Substitutions in a minibinder against a Phaeodactylibacter helix-turn-helix protein

A lone glutamate sits among the lysines, small polar residues and hydrophobic side chains of the site we are looking at. It belongs to our target, a helix-turn-helix domain containing protein from Phaeodactylibacter sp. All structures and effects on binding here come from calculation, not experiment.

Target, possibly one domain of the protein: MRKAHVQLAIRDKTELKALISKGSLGTRAMKRAIALLELGQGKAYKEVAAKLGISSVTISAWADKYEEVGLALLKDKPRPGRPPIITGGQREKIVALAGSDPPEGHEKWSLRLLAEKAISLGYVDSISHQYINQILKESEIQLY

Starting minibinder, 64 residues: SLEARLDRIYGARWRQIMQNLRASMAEDGLPEDQEDNRQFLKFLDEFFGALMREFRDAALAAAQ

The binder's first helix runs past target Ser21, Gly23, Thr27 and Met30. Its second lays mostly phenylalanines and leucines across target Ile20, Met30 and Ile34, reaching out to Lys17, Glu38 and Leu52. Each round alters the current lead, initially this design, and is compared with it.

Round 1. p.Phe40Trp/p.Leu44Lys changes the second helix, where Phe40 rests against target Thr27, Lys31 and Leu52, and Leu44 against target Ile34. Predicted affinity falls steeply, and the starting design stays. The variant cannot be placed reliably on the target. A charge beside Ile34 or an oversized indole could be responsible, but the pair does not separate them.

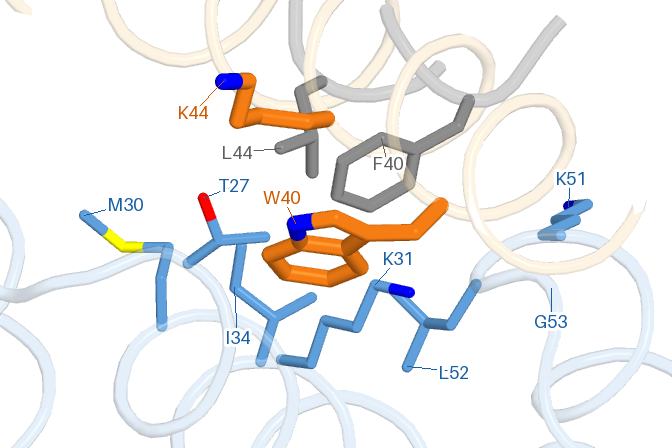
p.Phe40Trp/p.Leu44Lys is laid onto the earlier pose near target Thr27, Lys31, Ile34 and Leu52, with old side chains gray, new ones orange and target residues blue. These views use one predicted model apiece and draw its polar contacts as dashes; only those that persist from model to model count as bonds in the text.

Round 2. p.Gln16Met replaces a first-helix glutamine that has no lasting contact with the target. The variant is superior by the score and becomes the current lead. Met16 grazes target Ser21, Lys22 and Gly23, while binder Ser24 gains contact with target Gaining Gly26. A flexible, nonpolar chain may settle against this edge more easily than an amide, which prefers water.

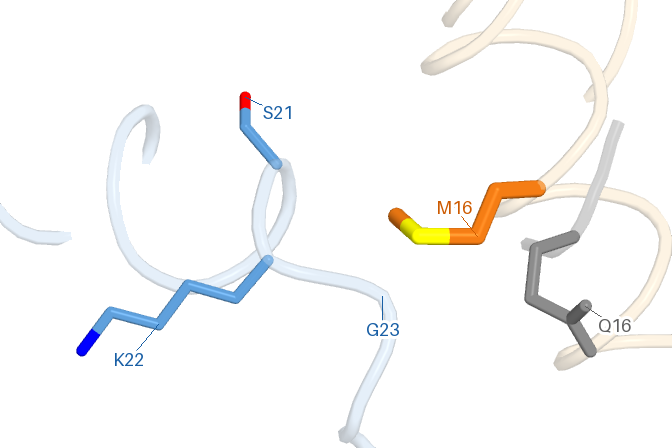
p.Gln16Met is shown with target Ser21, Lys22 and Gly23.

Round 3. p.Met16Glu puts an acid in place of that methionine and its light contacts with target Ser21, Lys22 and Gly23. Predicted affinity falls, so Met16 stays. Glu16 finds no stable partner, the binder shifts, and its Ser24 loses contact with target Gly26. The carboxylate probably favors solvent, despite the nearby target lysine.

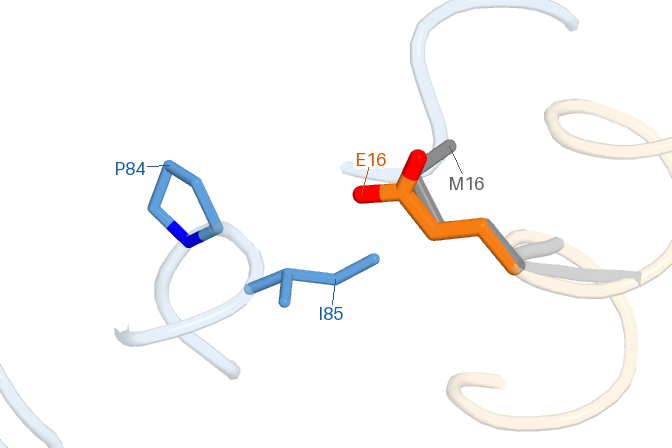
p.Met16Glu is shown with target Pro84 and Ile85, the old binder laid onto the new pose.

Round 4. p.Leu21Glu alters a first-helix leucine that, in the current lead, only brushes target Thr27. The result is inferior by the score and is set aside. Glu21 hydrogen-bonds to Thr27 and lies against it and target Met30, but binder Ser24 and Leu44 lose their packing with target Gly26 and Ile34, respectively. The new bond probably cannot repay those losses and the partial burial of a charge.

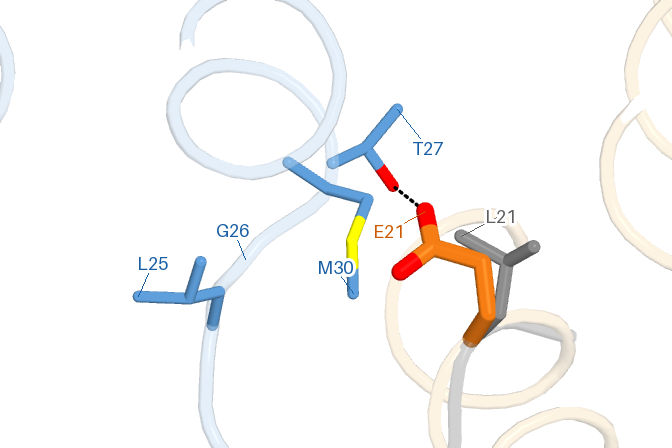
p.Leu21Glu appears beside target Leu25, Gly26, Thr27 and Met30.

Round 5. p.Glu54Gln neutralizes the second-helix residue that forms a salt bridge with target Lys17. Predicted affinity is essentially unchanged, and the current lead keeps Glu54. The glutamine only skims Lys17, and the binder moves. The bridge seems to be worth little, as is common for ion pairs that compete with water.

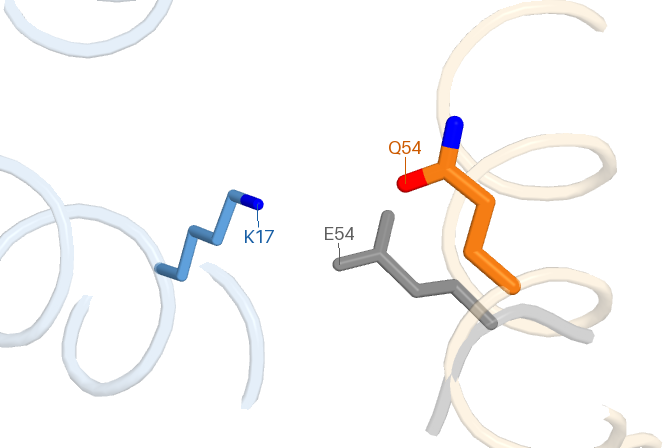
p.Glu54Gln is shown with target Lys17.

Round 6. p.Met25Arg/p.Leu51Glu changes both helices: Met25 in the first lies against target Thr27, and Leu51 in the second against target Lys17 and Ile20. By the score the pair is far inferior, and it is dropped. No dependable binding mode emerges. Both substitutions put charge where nonpolar chains were packed, and either could account for the loss.

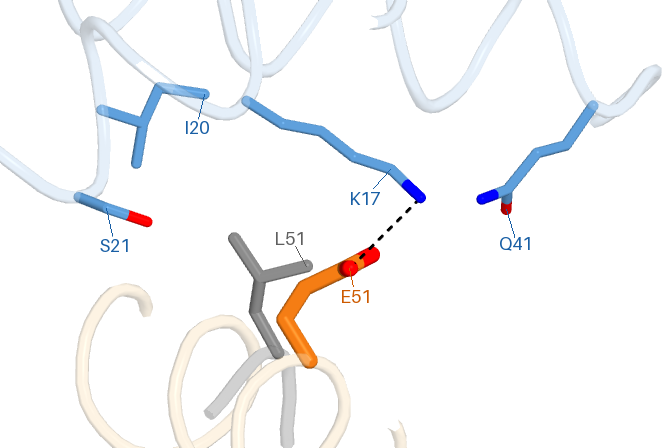
p.Leu51Glu is shown among target Lys17, Ile20, Ser21 and Gln41.

Round 7. p.Phe40Glu/p.Phe47Asn exchanges two second-helix rings for polar groups. Phe40 meets target Thr27, Lys31 and Leu52, while Phe47 covers target Ile20, Ile34 and Glu38. There is a large fall in predicted affinity, and both rings stay. The modelled complex is too uncertain to read. Lost hydrophobic cover is the likely cause, though each ring's share is unknown.

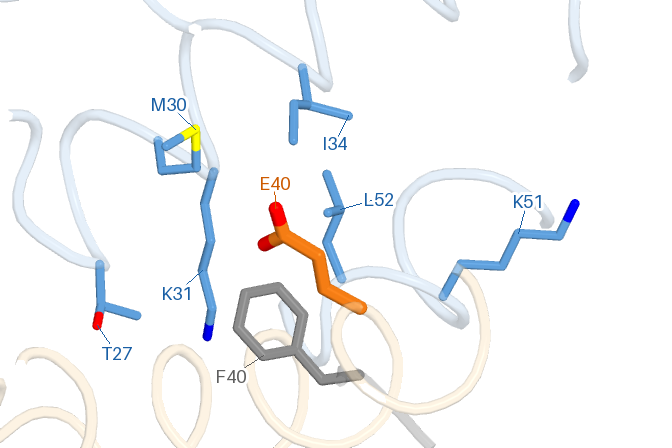
p.Phe40Glu is laid onto the earlier pose near target Thr27, Lys31 and Leu52.

Round 8. p.Met25Ser shortens the first-helix side chain that leans on target Thr27. This variant is inferior by the score, so Met25 remains. Its position on the target is unresolved, but serine presumably lacks the reach and nonpolar surface to replace methionine there.

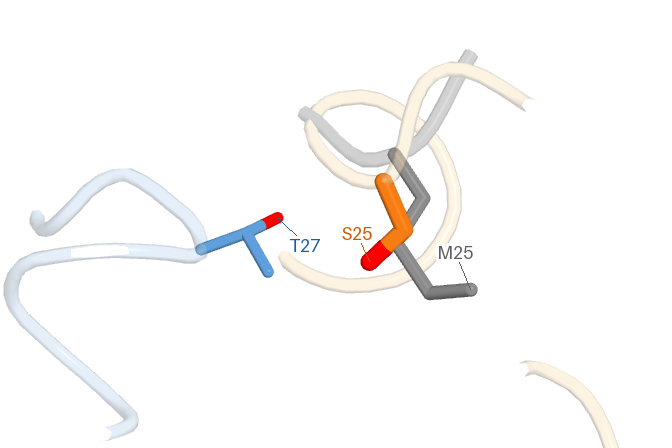
p.Met25Ser is laid onto the earlier pose beside target Thr27.

Round 9. p.Ser24Asn/p.Phe43Ile alters a polar contact and an aromatic one. First-helix Ser24 touches target Gly26 and hydrogen-bonds to the backbone and side chain of target Thr27; second-helix Phe43 sits against target Ile34, Glu38, Lys51 and Leu52. Predicted affinity falls sharply, and neither substitution is kept. No trustworthy arrangement is found. Asparagine may be too long for serine's bonding geometry, and isoleucine may fit the ring's space poorly.

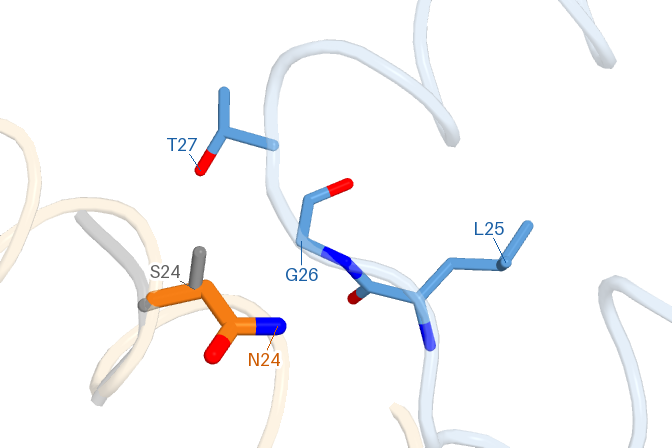
p.Ser24Asn is laid onto the earlier pose by target Leu25, Gly26 and Thr27.

Round 10. p.Asn20Gly/p.Asp28Pro lies in the first helix, where Asn20 contacts target Gly23 and hydrogen-bonds to its backbone, and Asp28 just reaches target Thr27. The pair proves far inferior by the score and is discarded. With no secure placement to inspect, we can suspect the lost hydrogen bond or the tendency of both glycine and proline to destabilize helices.

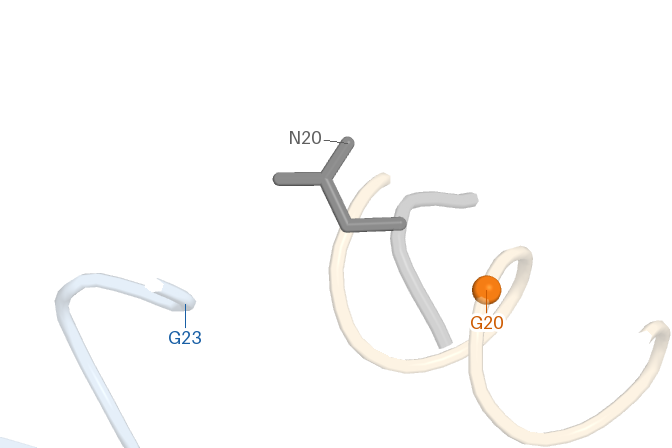
p.Asn20Gly is shown with target Gly23.

Round 11. p.Phe43Ile/p.Glu54Pro replaces the ring against target Ile34, Glu38, Lys51 and Leu52, together with the acid paired with target Lys17. Predicted affinity falls a long way, leaving the current lead in place. The new contacts cannot be assigned. Since the salt bridge appeared dispensable in round 5, a proline within the helix or the poor fit of Ile43 is a likelier cause.

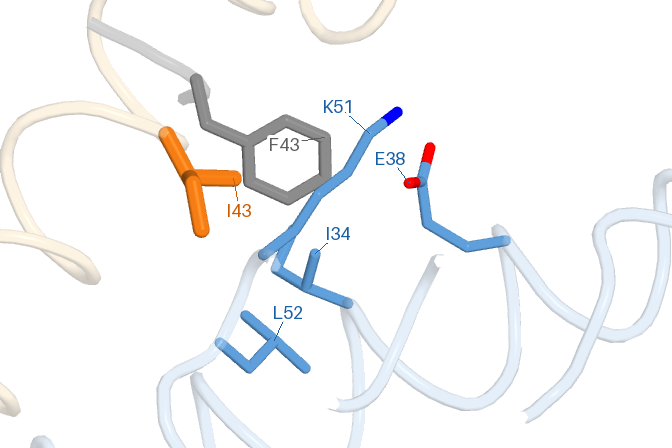
p.Phe43Ile appears with target Ile34, Glu38, Lys51 and Leu52.

Round 12. p.Leu21Asn/p.Phe48Tyr adds polarity at Leu21, which lightly touches target Thr27, and at second-helix Phe48, which rests on target Ile20, Met30 and Ile34. The variant is inferior by the score and is not carried forward. Its docking is uncertain. A tyrosine hydroxyl may lack a partner on that hydrophobic patch, although round 4 suggests that a polar residue at binder position 21 could also be costly.

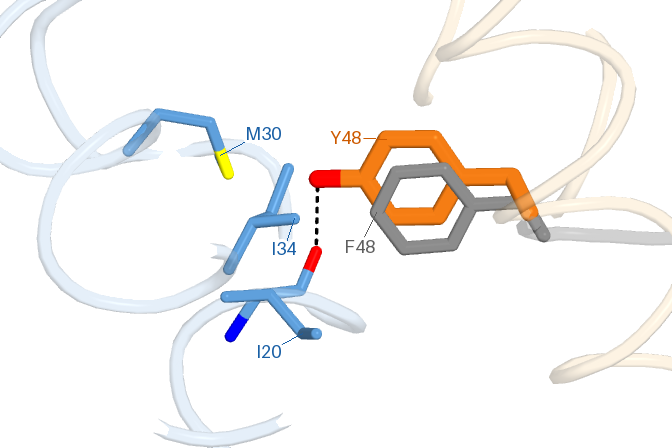
p.Phe48Tyr is shown against target Ile20, Met30 and Ile34.

Round 13. p.Glu35Pro changes a second-helix residue with no persistent target contact. Predicted affinity rises, making this the current lead, with Met16 and Pro35. The proline does not engage the target either, so contacts do not explain the gain. It lies early in its helix, where proline is often tolerated and might stiffen the backbone usefully.

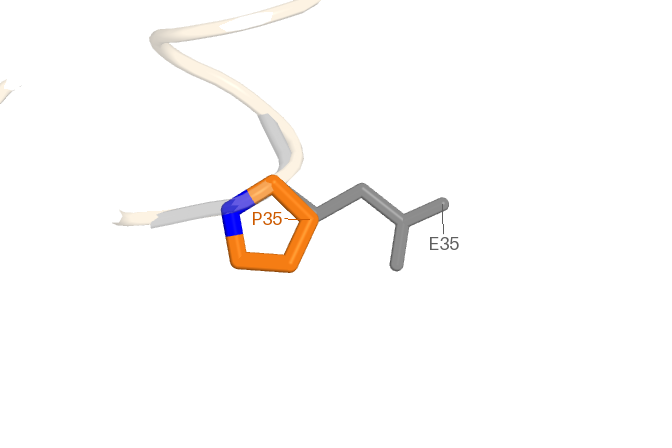
p.Glu35Pro is shown with the old binder laid onto the new pose and no target residue near enough to draw.

Round 14. p.Phe43Val puts a small, branched side chain in place of the ring that meets target Ile34, Glu38, Lys51 and Leu52. It is far inferior by the score and is rejected. No convincing complex forms in the model. Valine probably cannot span the gap and also suits helices poorly, which adds to the suspicion about isoleucine in rounds 9 and 11.

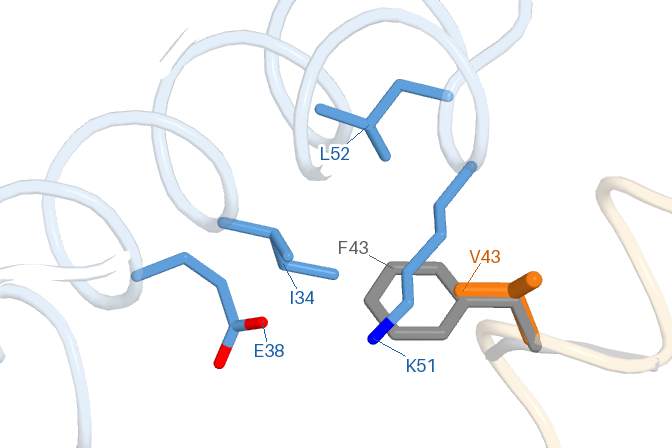
p.Phe43Val is laid onto the earlier pose near target Ile34, Glu38, Lys51 and Leu52.

Round 15. p.Met16Arg introduces a positive charge where methionine now grazes target Ser21 and Lys22. Predicted affinity falls heavily, and Met16 is retained. Arg16 holds no steady contact and the binder shifts, its Ser24 leaving target Gly26 and its Met25 losing both packing and a backbone hydrogen bond to target Thr27. Repulsion from target Lys22 may contribute, but glutamate also fared poorly, suggesting that neither charge suits this position.

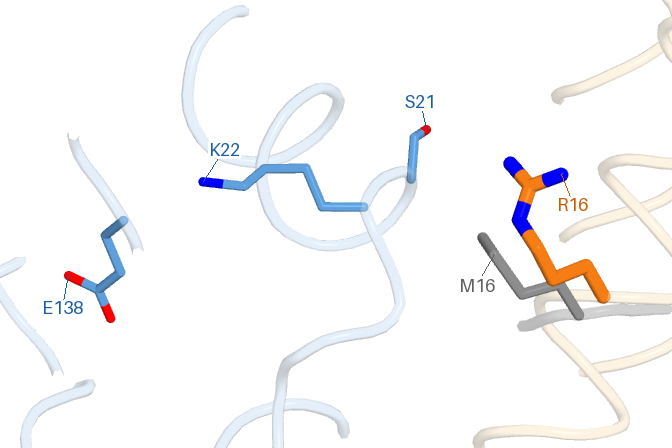
p.Met16Arg is shown with target Ser21, Lys22 and Glu138.

Round 16. p.Phe43His/p.Leu44Ala changes neighbors in the second helix: Phe43 contacts target Ile34, Glu38, Lys51 and Leu52, and Leu44 also contacts Ile34. The pair is far superior by the score and joins the current lead. His43 hydrogen-bonds to target Glu38 and lies against it and Lys51, while Ala44 scarcely reaches Ile34. The binder resettles, bringing its Arg13 and Phe55 onto target Ser21 and its Leu21 onto target Met30, as its Phe40 leaves target Thr27. Histidine plausibly keeps a flat ring while giving the acid a partner, and alanine may allow the movement, but neither is tested alone.

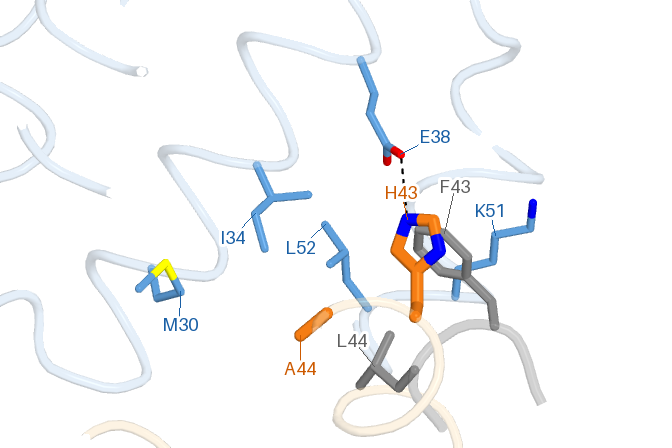
p.Phe43His/p.Leu44Ala is shown with target Met30, Ile34, Glu38, Lys51 and Leu52.

Round 17. p.Phe40Gln swaps an amide for the ring that now rests on target Lys31 and Leu52. The fall in predicted affinity is large, so Phe40 stays. The variant has no well-defined seat on the target. Glutamine is probably a poor cover for the leucine and the lysine's hydrocarbon stem, consistent with the losses when Phe40 was replaced in rounds 1 and 7.

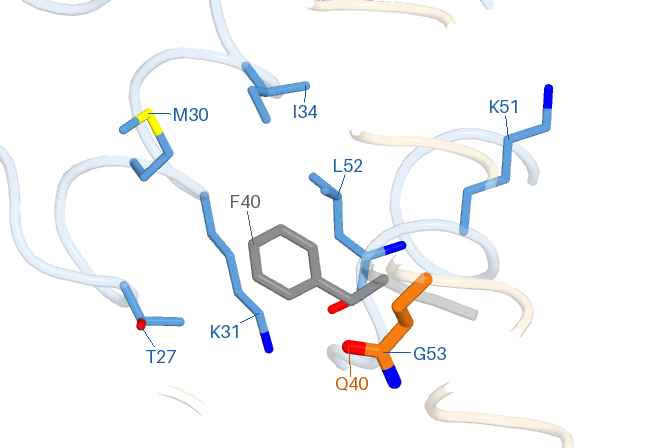
p.Phe40Gln appears among target Thr27, Lys31, Ile34 and Leu52.

Round 18. p.Glu54Arg reverses the charge of the residue bridging to target Lys17. The result is inferior by the score, and Glu54 is kept. Arg54 makes no consistent contact, though binder Asp36 now meets target Gly53. Because neutral glutamine was tolerated, repulsion from Lys17 seems a better explanation than the missing bridge.

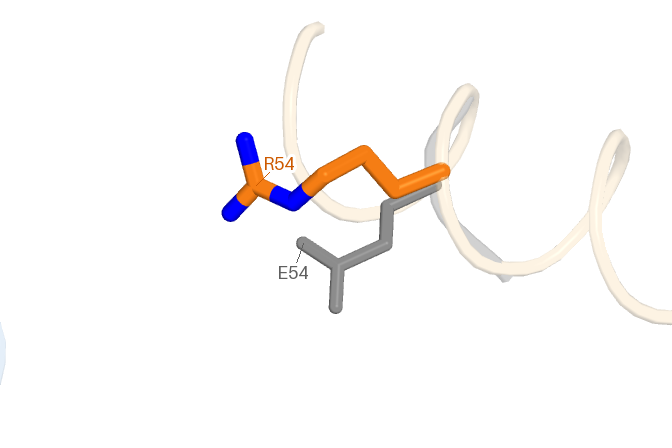
p.Glu54Arg is shown with the old binder laid onto the new pose and no target residue within drawing range.

The best design overall comes from round 16. It carries p.Gln16Met/p.Glu35Pro/p.Phe43His/p.Leu44Ala, is far superior to the start by the score, and has a confidently predicted interface.

Final sequence: SLEARLDRIYGARWRMIMQNLRASMAEDGLPEDQPDNRQFLKHADEFFGALMREFRDAALAAAQ

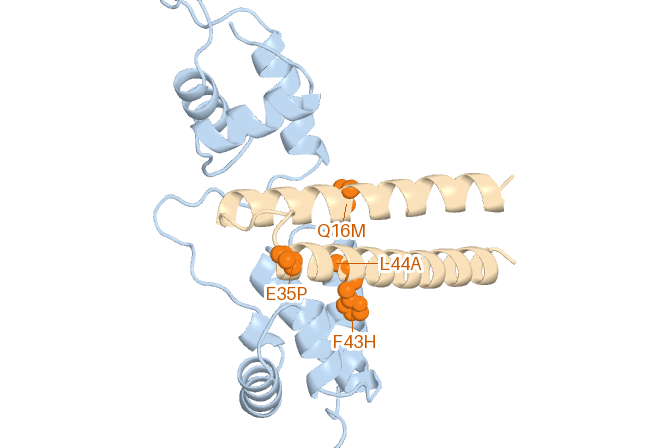
The whole final complex has the target in pale blue and the binder in pale orange, with side chains that differ from the start as orange spheres.

The predictions favor a second helix with a hydrophobic face: binder Phe40 against target Lys31 and Leu52, and binder Phe47, Phe48 and Leu51 over the patch formed by target Ile20, Met30, Ile34 and Leu37. Of these, only Phe40 is tested alone. Beside that face they favor binder His43, a ring that can hydrogen-bond to target Glu38, together with a small Ala44. Binder position 54 can be acidic or a neutral amide opposite target Lys17, and proline is preferred at binder position 35, away from the contacts.

On the first helix, the predictions favor nonpolar Met16, Leu21 and Met25 along the target stretch from Ser21 to Met30. Binder Asn20 and Ser24 supply hydrogen bonds to target Gly23 and Thr27, though their separate worth is untested. The binder changes to avoid, by these predictions, are either charge at 16, an acid at 21, a short polar residue at 25, a polar replacement for the ring at 40, a small branched residue at 43 and a positive charge at 54.